# A nanobody interface with a Pseudomonas DUF2511 protein

Target, the DUF2511 domain-containing protein of Pseudomonas sp. 57B-090624 (possibly a single domain of it): MCSGGEEGSTPQGQAVSQSEYGEKWPFTVAQGSVRCEGASWVVFEADGVAYAVNGSARTVAKTYGWAEIDPIWRDDPAAQGTGTTWKVSVSPIIERGLKLCVQ

Starting nanobody (VHH): QVQLVESGGGLVQAGGSLRLSCTASGYSIRFLMMAWYRQAPGKERELVAAILSSGGTYYADSVKGRFTISRDNTKNTVSLQMDSLKPEDTAVYYCNANEDQSLFNLEGGFWGQGTQVTVSS

The predicted pose of the binder on its target:
């Protein structure tokens, strides 16, 4: 509905869910929406909270009031035993969100 | 757009030390996994060390105990301290920045141009 301008946000975004992505789903919440803000800021929204997902969005998150994904970012059980805690890849969500950016 | 600039490579005798540095622009590295890869002639590029945004580290077995990766988020810089260098450490070393913190998706992201490290016997 709302158009945020040429390099603006995608106000509604696109629905994404754990059922769609299966084991590649990176979040501890089961569903939400993904959108692009500005030229390349990927934002995931769930339960009324907007999260900065990619590095560019995370860099400006404090300015725009986006939460960090860390509390909802799944630890990767398949990468145990390496001496550090790896996370499930957010690349599928980032790729999905970047396709929504204007231009 | 992330741009990565490596420095600190060069020629060193076996047993010596070098410190590689990689400075990022465009993103704050606070939120990125930073890594060093290397590629020797005729070989596949391999992960040497990674440091997650959380501060967790990973090292290839061949460099454990000899190499130390660190980050300085205020200078937007990642470093690789390389001690006890061996001739088999000779390679082009590449800085990598990745928005993921995933072991299985380590080859994505943004790459520097590389810096040559040559260890003579």
């Amino acid at each position: 509905m709302c158009s945020g301008g040429e390099e603006g946000s995608t106000p509604q975004g696109q629905a994404v869910s754990q059922s769609e992505y299966g084991e590649k789903w990176p979040f501890t919440v089961a569903q939400g929406s993904v959108r692009c803000e500005g030229a390349s800021w990927v934002v995931f929204e769930a339960d009324g909270v907007a999260y900065a997902v990619n590095g560019s969005a995370r860099t400006v998150a404090k300015t725009y009031g986006w939460a960090e994904i860390d509390p909802i970012w799944r630890d990767d059980p398949a990468a145990q035993g390496t001496g550090t805690t790896w996370k499930v890849s957010v690349s599928p969500i980032i790729e999905r969100g970047l396709k929504l950016c204007v231009q | 757009q992330v741009q990565l600039v490596e420095s600190g490579g060069g020629l060193v005798q076996a047993g010596g030390s070098l410190r590689l540095s990689c400075t990022a622009s465009g993103y704050s590295i606070r939120f990125l996994m930073m890594a060093w890869y290397r590629q020797a002639p005729g070989k596949e590029r391999e992960l040497v060390a990674a440091i997650l945004s959380s501060g967790g580290t990973y090292y290839a077995d061949s460099v454990k105990g000899r190499f130390t990766i660190s980050r300085d988020n205020t200078k937007n810089t990642v470093s690789l301290q390389m001690d006890s260098l061996k001739p088999e450490d000779t390679a082009v070393y590449y800085c990598n920045a990745n928005e993921d913190q995933s072991l299985f998706n380590l080859e994505g992201g943004f790459w520097g141009q590389g810096t040559q490290v040559t260890v003579s016997s």

On the target, the site combines helical residues (G55, S56, R58, T59, V90, S91, I94) with loop residues, including N54, W73, A79, T82, T84 and the stretch from W86 to S89. The nanobody's CDR1 lies mainly against target G55 to T59, its CDR2 reaches target T82 and W86, and its CDR3 runs across the site. Numbering is sequential along each chain and follows no antibody scheme.

All structures and outcomes here are computed rather than measured, with each change judged by how a structure prediction model scores the interface. Every round makes swaps in the nanobody and compares the result with the parent sequence, the best design up to that point.

## CDR3 and CDR2 along the target's loops

Round 1 tries L103M+L106M, which is superior by the score and becomes the parent sequence. In CDR3, L103 rests against target A79 and W86. Methionine keeps both and also reaches target T82, plausibly because it is longer and more flexible. Position 106 has no lasting contact before or after, while nanobody E99 and D100 each give up a contact. The added reach may explain the gain, but neither swap is tested alone.

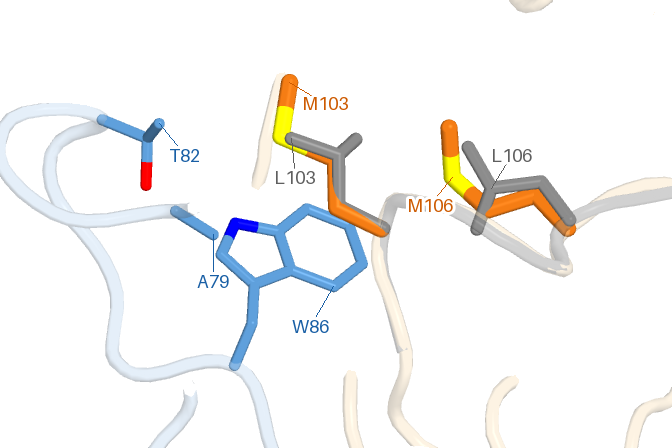
L103M+L106M near target A79, T82 and W86, with old side chains in gray, new ones in orange and target residues in blue. Throughout, dashed lines are the polar contacts of just the one model drawn; the description keeps to bonds found in a majority of the models.

In round 2, L52N+Q101N is far inferior. The parent's L52, in CDR2, lies against target W86, and its Q101 touches target W73 and K87, pairing with K87 backbone to backbone. Asparagine makes the first position polar and shortens the second. Either could hurt, but the model cannot place the variant reliably.

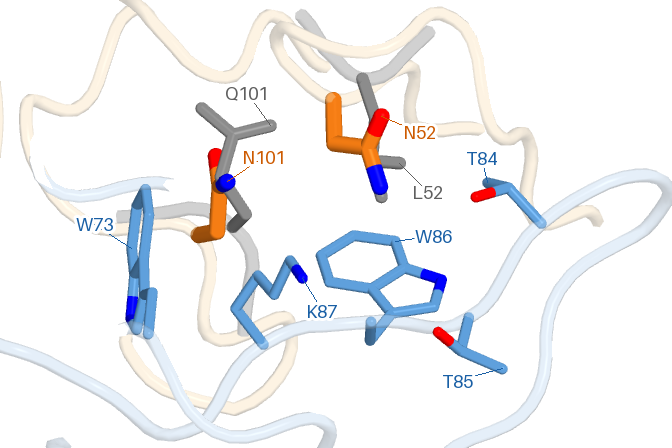
L52N+Q101N beside target W73, W86 and K87.

Q101K+M103L, in round 3, also proves much inferior by the score, and its placement is uncertain. Leucine at 103 is compatible with the starting complex, so suspicion falls on K101, which would bring a positive charge next to target K87.

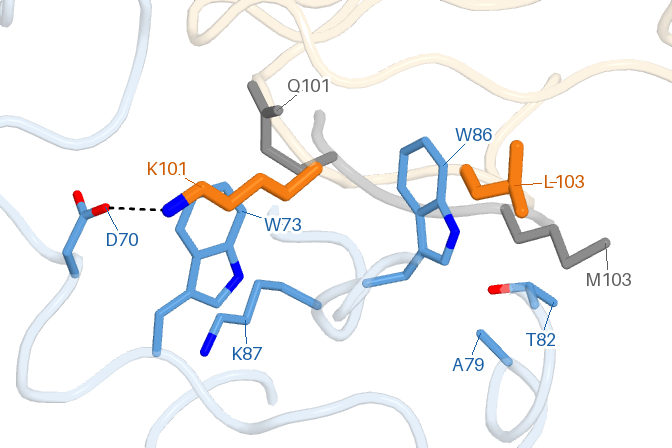
Q101K+M103L with target W73, A79, W86 and K87.

Round 4 tests Q101L+F104I and gives a markedly inferior design. Leucine removes the amide beside target W73 and K87, while isoleucine replaces a ring that leans on target A78 and A79. With no dependable model of the complex, the two effects cannot be separated.

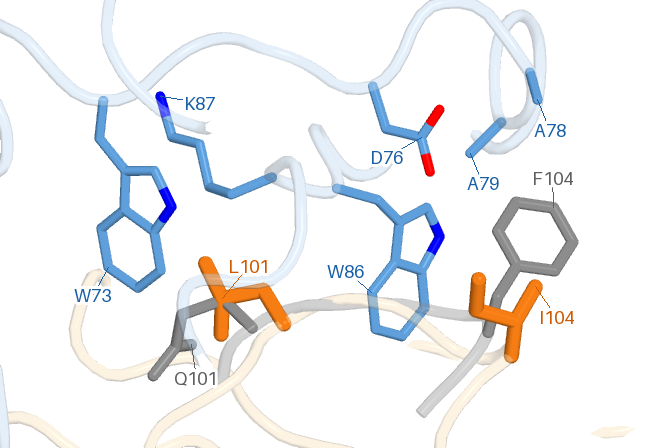
Q101L+F104I among target W73, A78, A79 and K87.

With S102T+F104P, round 5 is superior by the score, and both swaps pass into the parent sequence. T102 sits against target S89 as serine did. Position 104 leaves target A78 and A79 for W86, and proline may both suit that aromatic surface and stiffen CDR3. Nanobody L52 and T57 gain contacts with target T84, whereas M103 loses target A79 and N105 loses its hydrogen bond to target S91. The credit belongs to the pair.

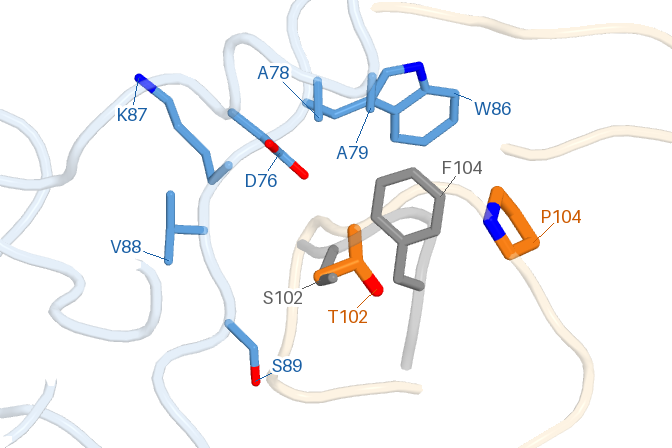
S102T+F104P near target A78, A79, W86 and S89.

## CDR1 and CDR3 from the target's helices to W73

Round 6 introduces F31V+Q101F, which is inferior by a wide margin. In CDR1, F31 covers target R58 and T59; the smaller valine keeps only R58, adding a backbone hydrogen bond to it. F101 retains glutamine's contacts with target W73 and K87, but nanobody E99 no longer rests on target G55. Thinner coverage of this helix may contribute to the drop.

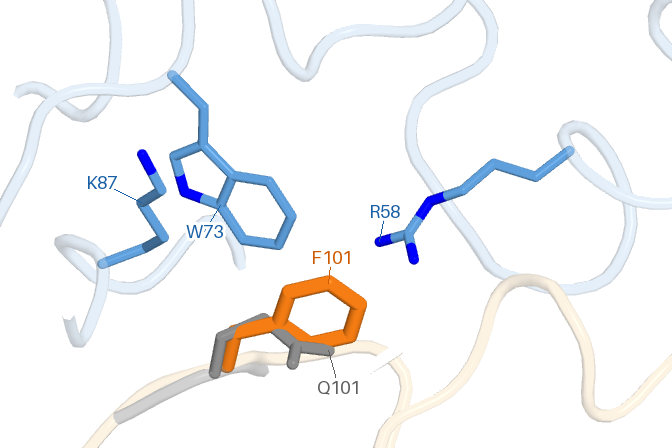
Q101F with target R58, W73 and K87.

For round 7 the swaps are Y27A+D100G, and the result is far inferior. The parent's Y27 lies over target G55 and S56, and its D100 hydrogen-bonds to target S89, S91 and the backbone at V90. A carboxylate is well suited to such hydroxyls and backbone amides. Both side chains are stripped away, and no convincing complex emerges.

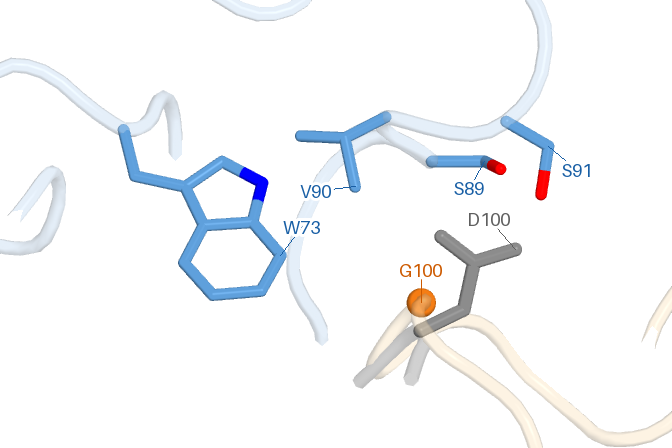
D100G beside target S89, V90 and S91.

E99L+M103W leaves round 8 greatly inferior by the score. Nanobody E99 hydrogen-bonds to the backbone of target G55, which a leucine side chain cannot do, and tryptophan may crowd the spot where M103 meets target T82 and W86. Both explanations are tentative, since the variant's position is unresolved.

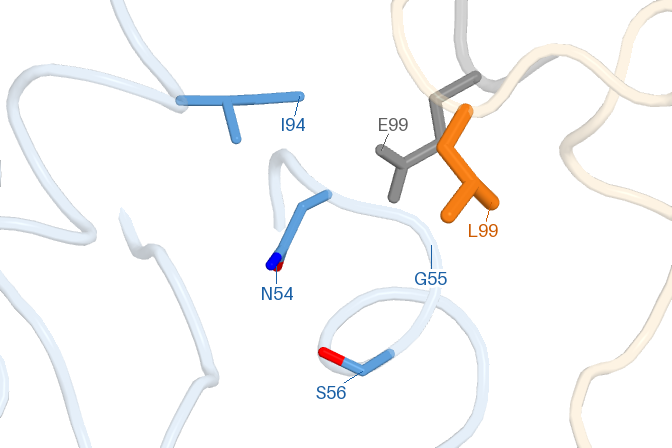
E99L near target N54, G55 and S56, with the variant laid onto the earlier design's pose.

Round 9 combines Q101N+P104F and is strongly inferior, again without a trustworthy arrangement. It shortens the side chain next to target W73 and K87 and removes the proline from target W86. Phenylalanine at 104 is tolerated in earlier parents, and Q101N also appears in round 2, making the asparagine the likelier problem.

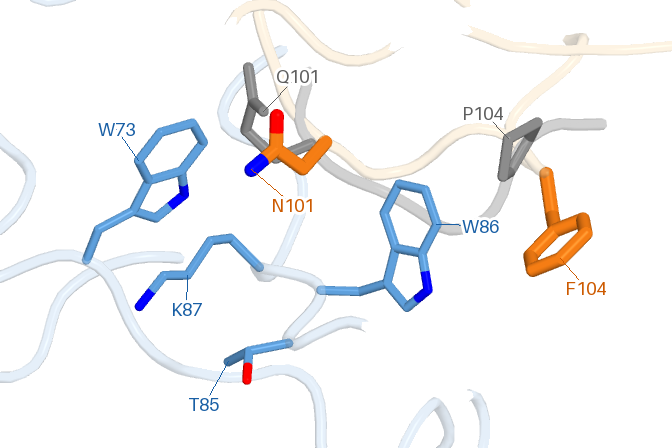
Q101N+P104F by target W73, W86 and K87.

In round 10, R30K+Q101Y comes out far inferior. Nanobody R30 forms a salt bridge with target E68, which lysine fails to keep despite its matching charge. Y101 preserves the contacts with target W73 and K87, yet nanobody L52, E99 and D100 each lose an interaction. An aromatic ring at 101 may disturb its neighbours, since E99 also slips off target G55 with phenylalanine there.

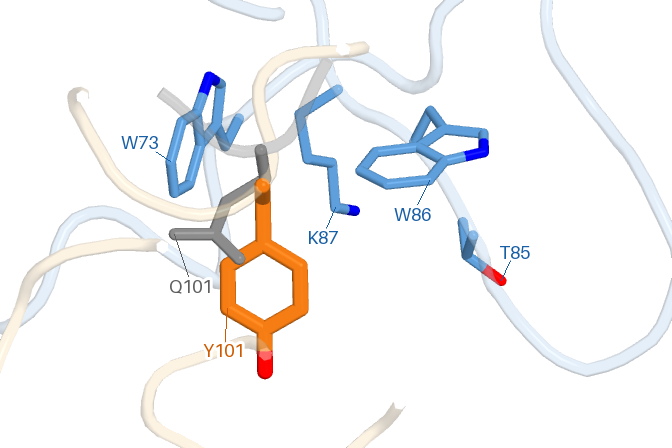
Q101Y with target W73, W86 and K87.

## The patch at target W86 and the flanking polar contacts

Round 11 makes M103P+P104T, a pair that is much inferior by the score. P103 still meets target W86 but lacks methionine's contact with T82. T104 does not hold on to W86, and nanobody T102 comes away from target S89. Shifting the proline by one position apparently loosens this part of CDR3.

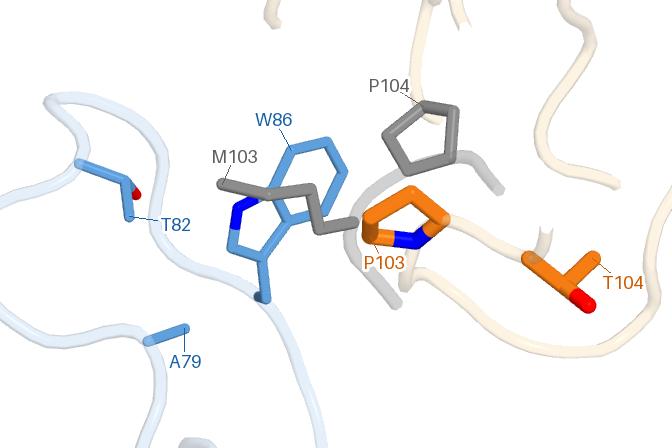
M103P+P104T near target A79, T82 and W86.

G56Y+Y58F, both in CDR2, makes round 12 substantially inferior. The new Y56 only grazes target T84, where glycine had no stable contact. F58 loses the tyrosine's contacts with target T82 and W86. The missing hydroxyl could matter, or replacing glycine could distort the loop.

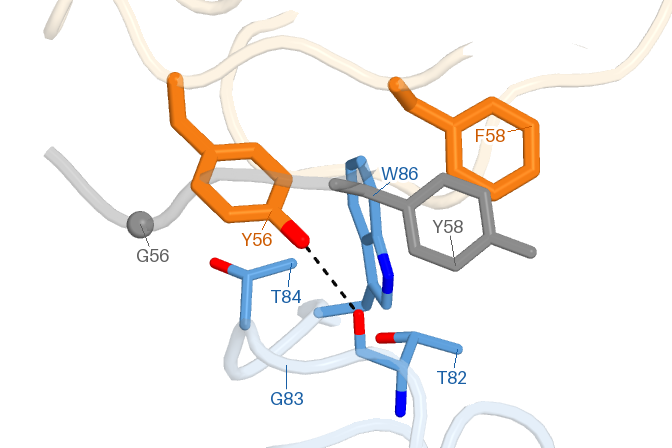
G56Y+Y58F beside target T82, T84 and W86.

Round 13 tries Y27N+D100Y and is far inferior by the score. It takes the ring off target G55 and S56 and puts a bulky one where aspartate bonds to target S89 and S91. The model finds no firm placement, as in round 7, which alters the same two positions.

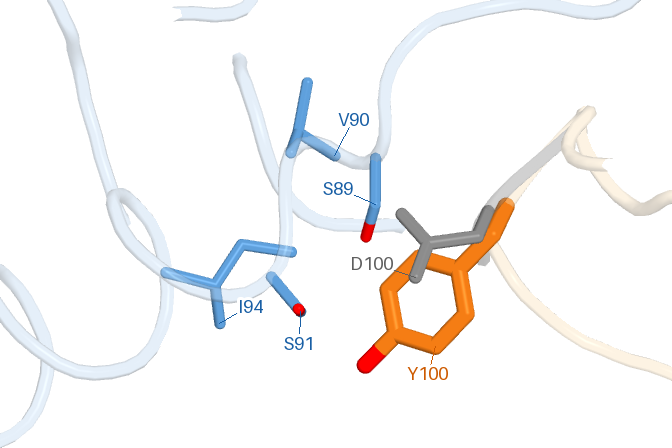
D100Y next to target S89, V90 and S91.

With M33Y+L52Y, round 14 is inferior by a large margin. The parent's M33 and L52 both press on target W86, with L52 also touching T84. Two tyrosines may be too bulky for this shared space, though the predicted complex is too uncertain to show a clash.

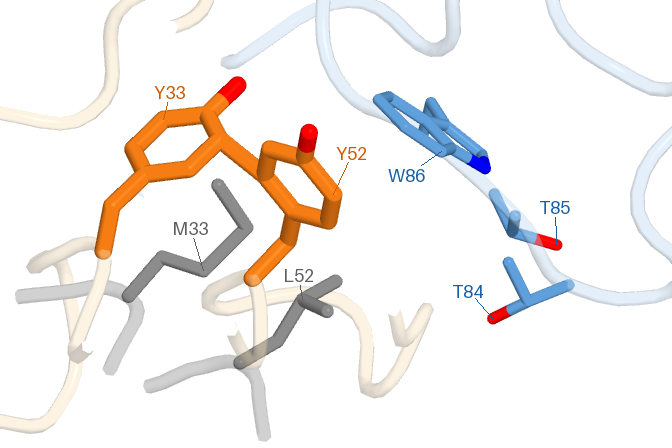
M33Y+L52Y around target T84 and W86.

## The target's N54 to S56 and K87 to S91 stretches

In round 15, Y27N+T102G is superior by the score and takes over as the parent sequence. N27 gives up tyrosine's contacts with target G55 and S56, and G102 trades threonine's contact with target S89 for glancing approaches to W73 and W86 through S89. The nanobody shifts: its F31 reaches target G55, and its E99 gains a hydrogen bond to target N54 and a backbone pairing with G55. Contacts from nanobody R30 to target E68, L52 to T84 and Q101 to W73 disappear. Smaller side chains may let the loops settle differently. Y27N is shared with round 13, which points to D100Y as the trouble there, although the glycine could be compensating here.

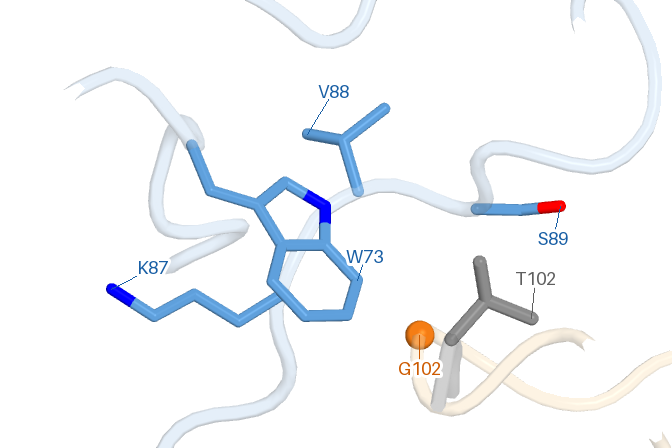
T102G near target W73, K87, V88 and S89, with the old binder laid onto the new pose.

Round 16 tests Y58T+E99Y, which is far inferior. The parent's E99 now hydrogen-bonds to target N54, S56 and the backbone of G55 and S56, a network tyrosine is unlikely to reproduce. Threonine also removes the Y58 ring from target W86. No reliable complex is predicted.

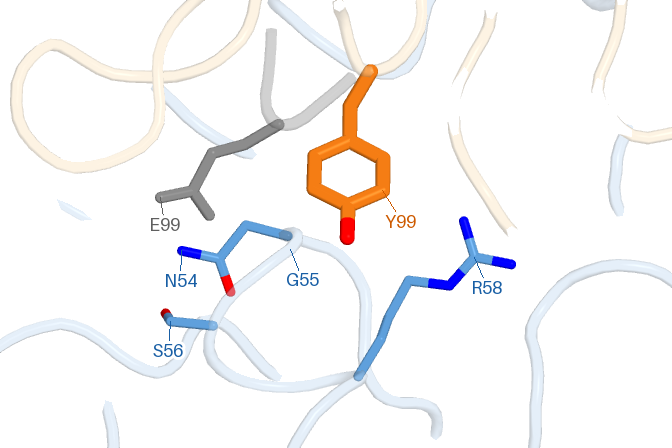
E99Y by target N54, G55, S56 and R58.

E99T+N105T, in round 17, is likewise much inferior by the score and cannot be placed with confidence. Nanobody N105 only brushes target S91, so the more probable cause is T99, which is uncharged and perhaps too short for glutamate's bonds to target N54 through S56.

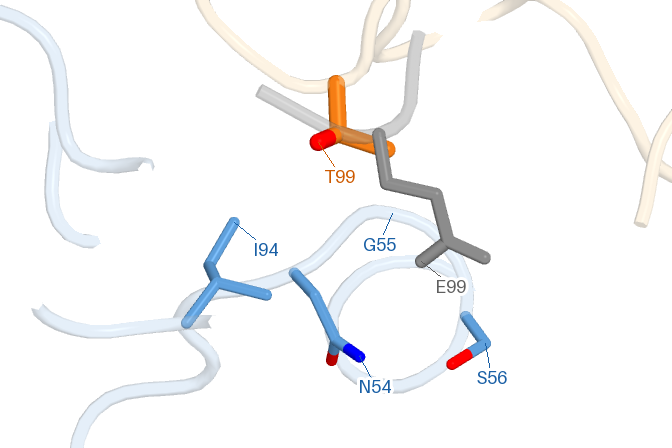
E99T near target N54, G55 and S56.

## The resulting complex

The best design comes from round 15 and carries Y27N+S102G+L103M+F104P+L106M relative to the start. It is far superior to the starting nanobody by the score, and its interface is predicted with confidence.

Final nanobody: QVQLVESGGGLVQAGGSLRLSCTASGNSIRFLMMAWYRQAPGKERELVAAILSSGGTYYADSVKGRFTISRDNTKNTVSLQMDSLKPEDTAVYYCNANEDQGMPNMEGGFWGQGTQVTVSS

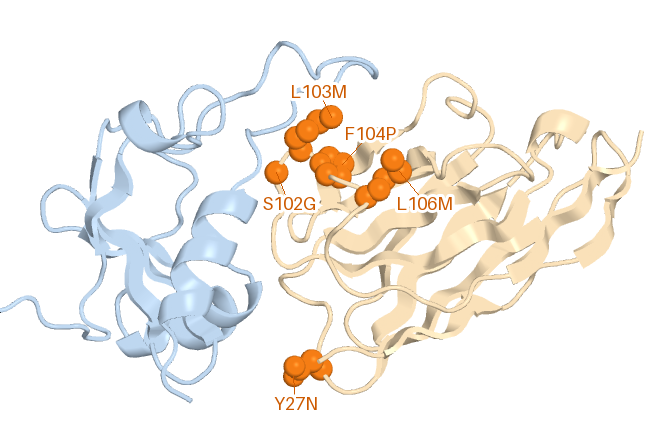
The whole final complex, with the target in pale blue, the nanobody in pale orange and side chains that differ from the start as orange spheres.

## What the target wants from a binder

The predictions favor two acidic anchors in CDR3: E99 bonding to target N54 through S56, and D100 bonding to target S89 through S91. They also favor a largely nonpolar cover for target W86, built from nanobody M33, L52, Y58, M103 and P104, with the M103 backbone pairing with target K87. At the target's G55 to T59 helix, the preferred design places the F31 ring against G55, R58 and T59, and its S53 hydrogen-bonds to R58.

Small residues are accommodated at nanobody positions 27 and 102, and the R30 salt bridge appears dispensable. Glutamine is the safest choice at 101: every variant replacing it is far inferior, although it is not among the main contacts of the final complex.

The predictions argue against removing either carboxylate, crowding target W86 with extra large rings, or moving the proline from 104 to 103. Because all swaps come in pairs, these preferences for individual positions remain inferences.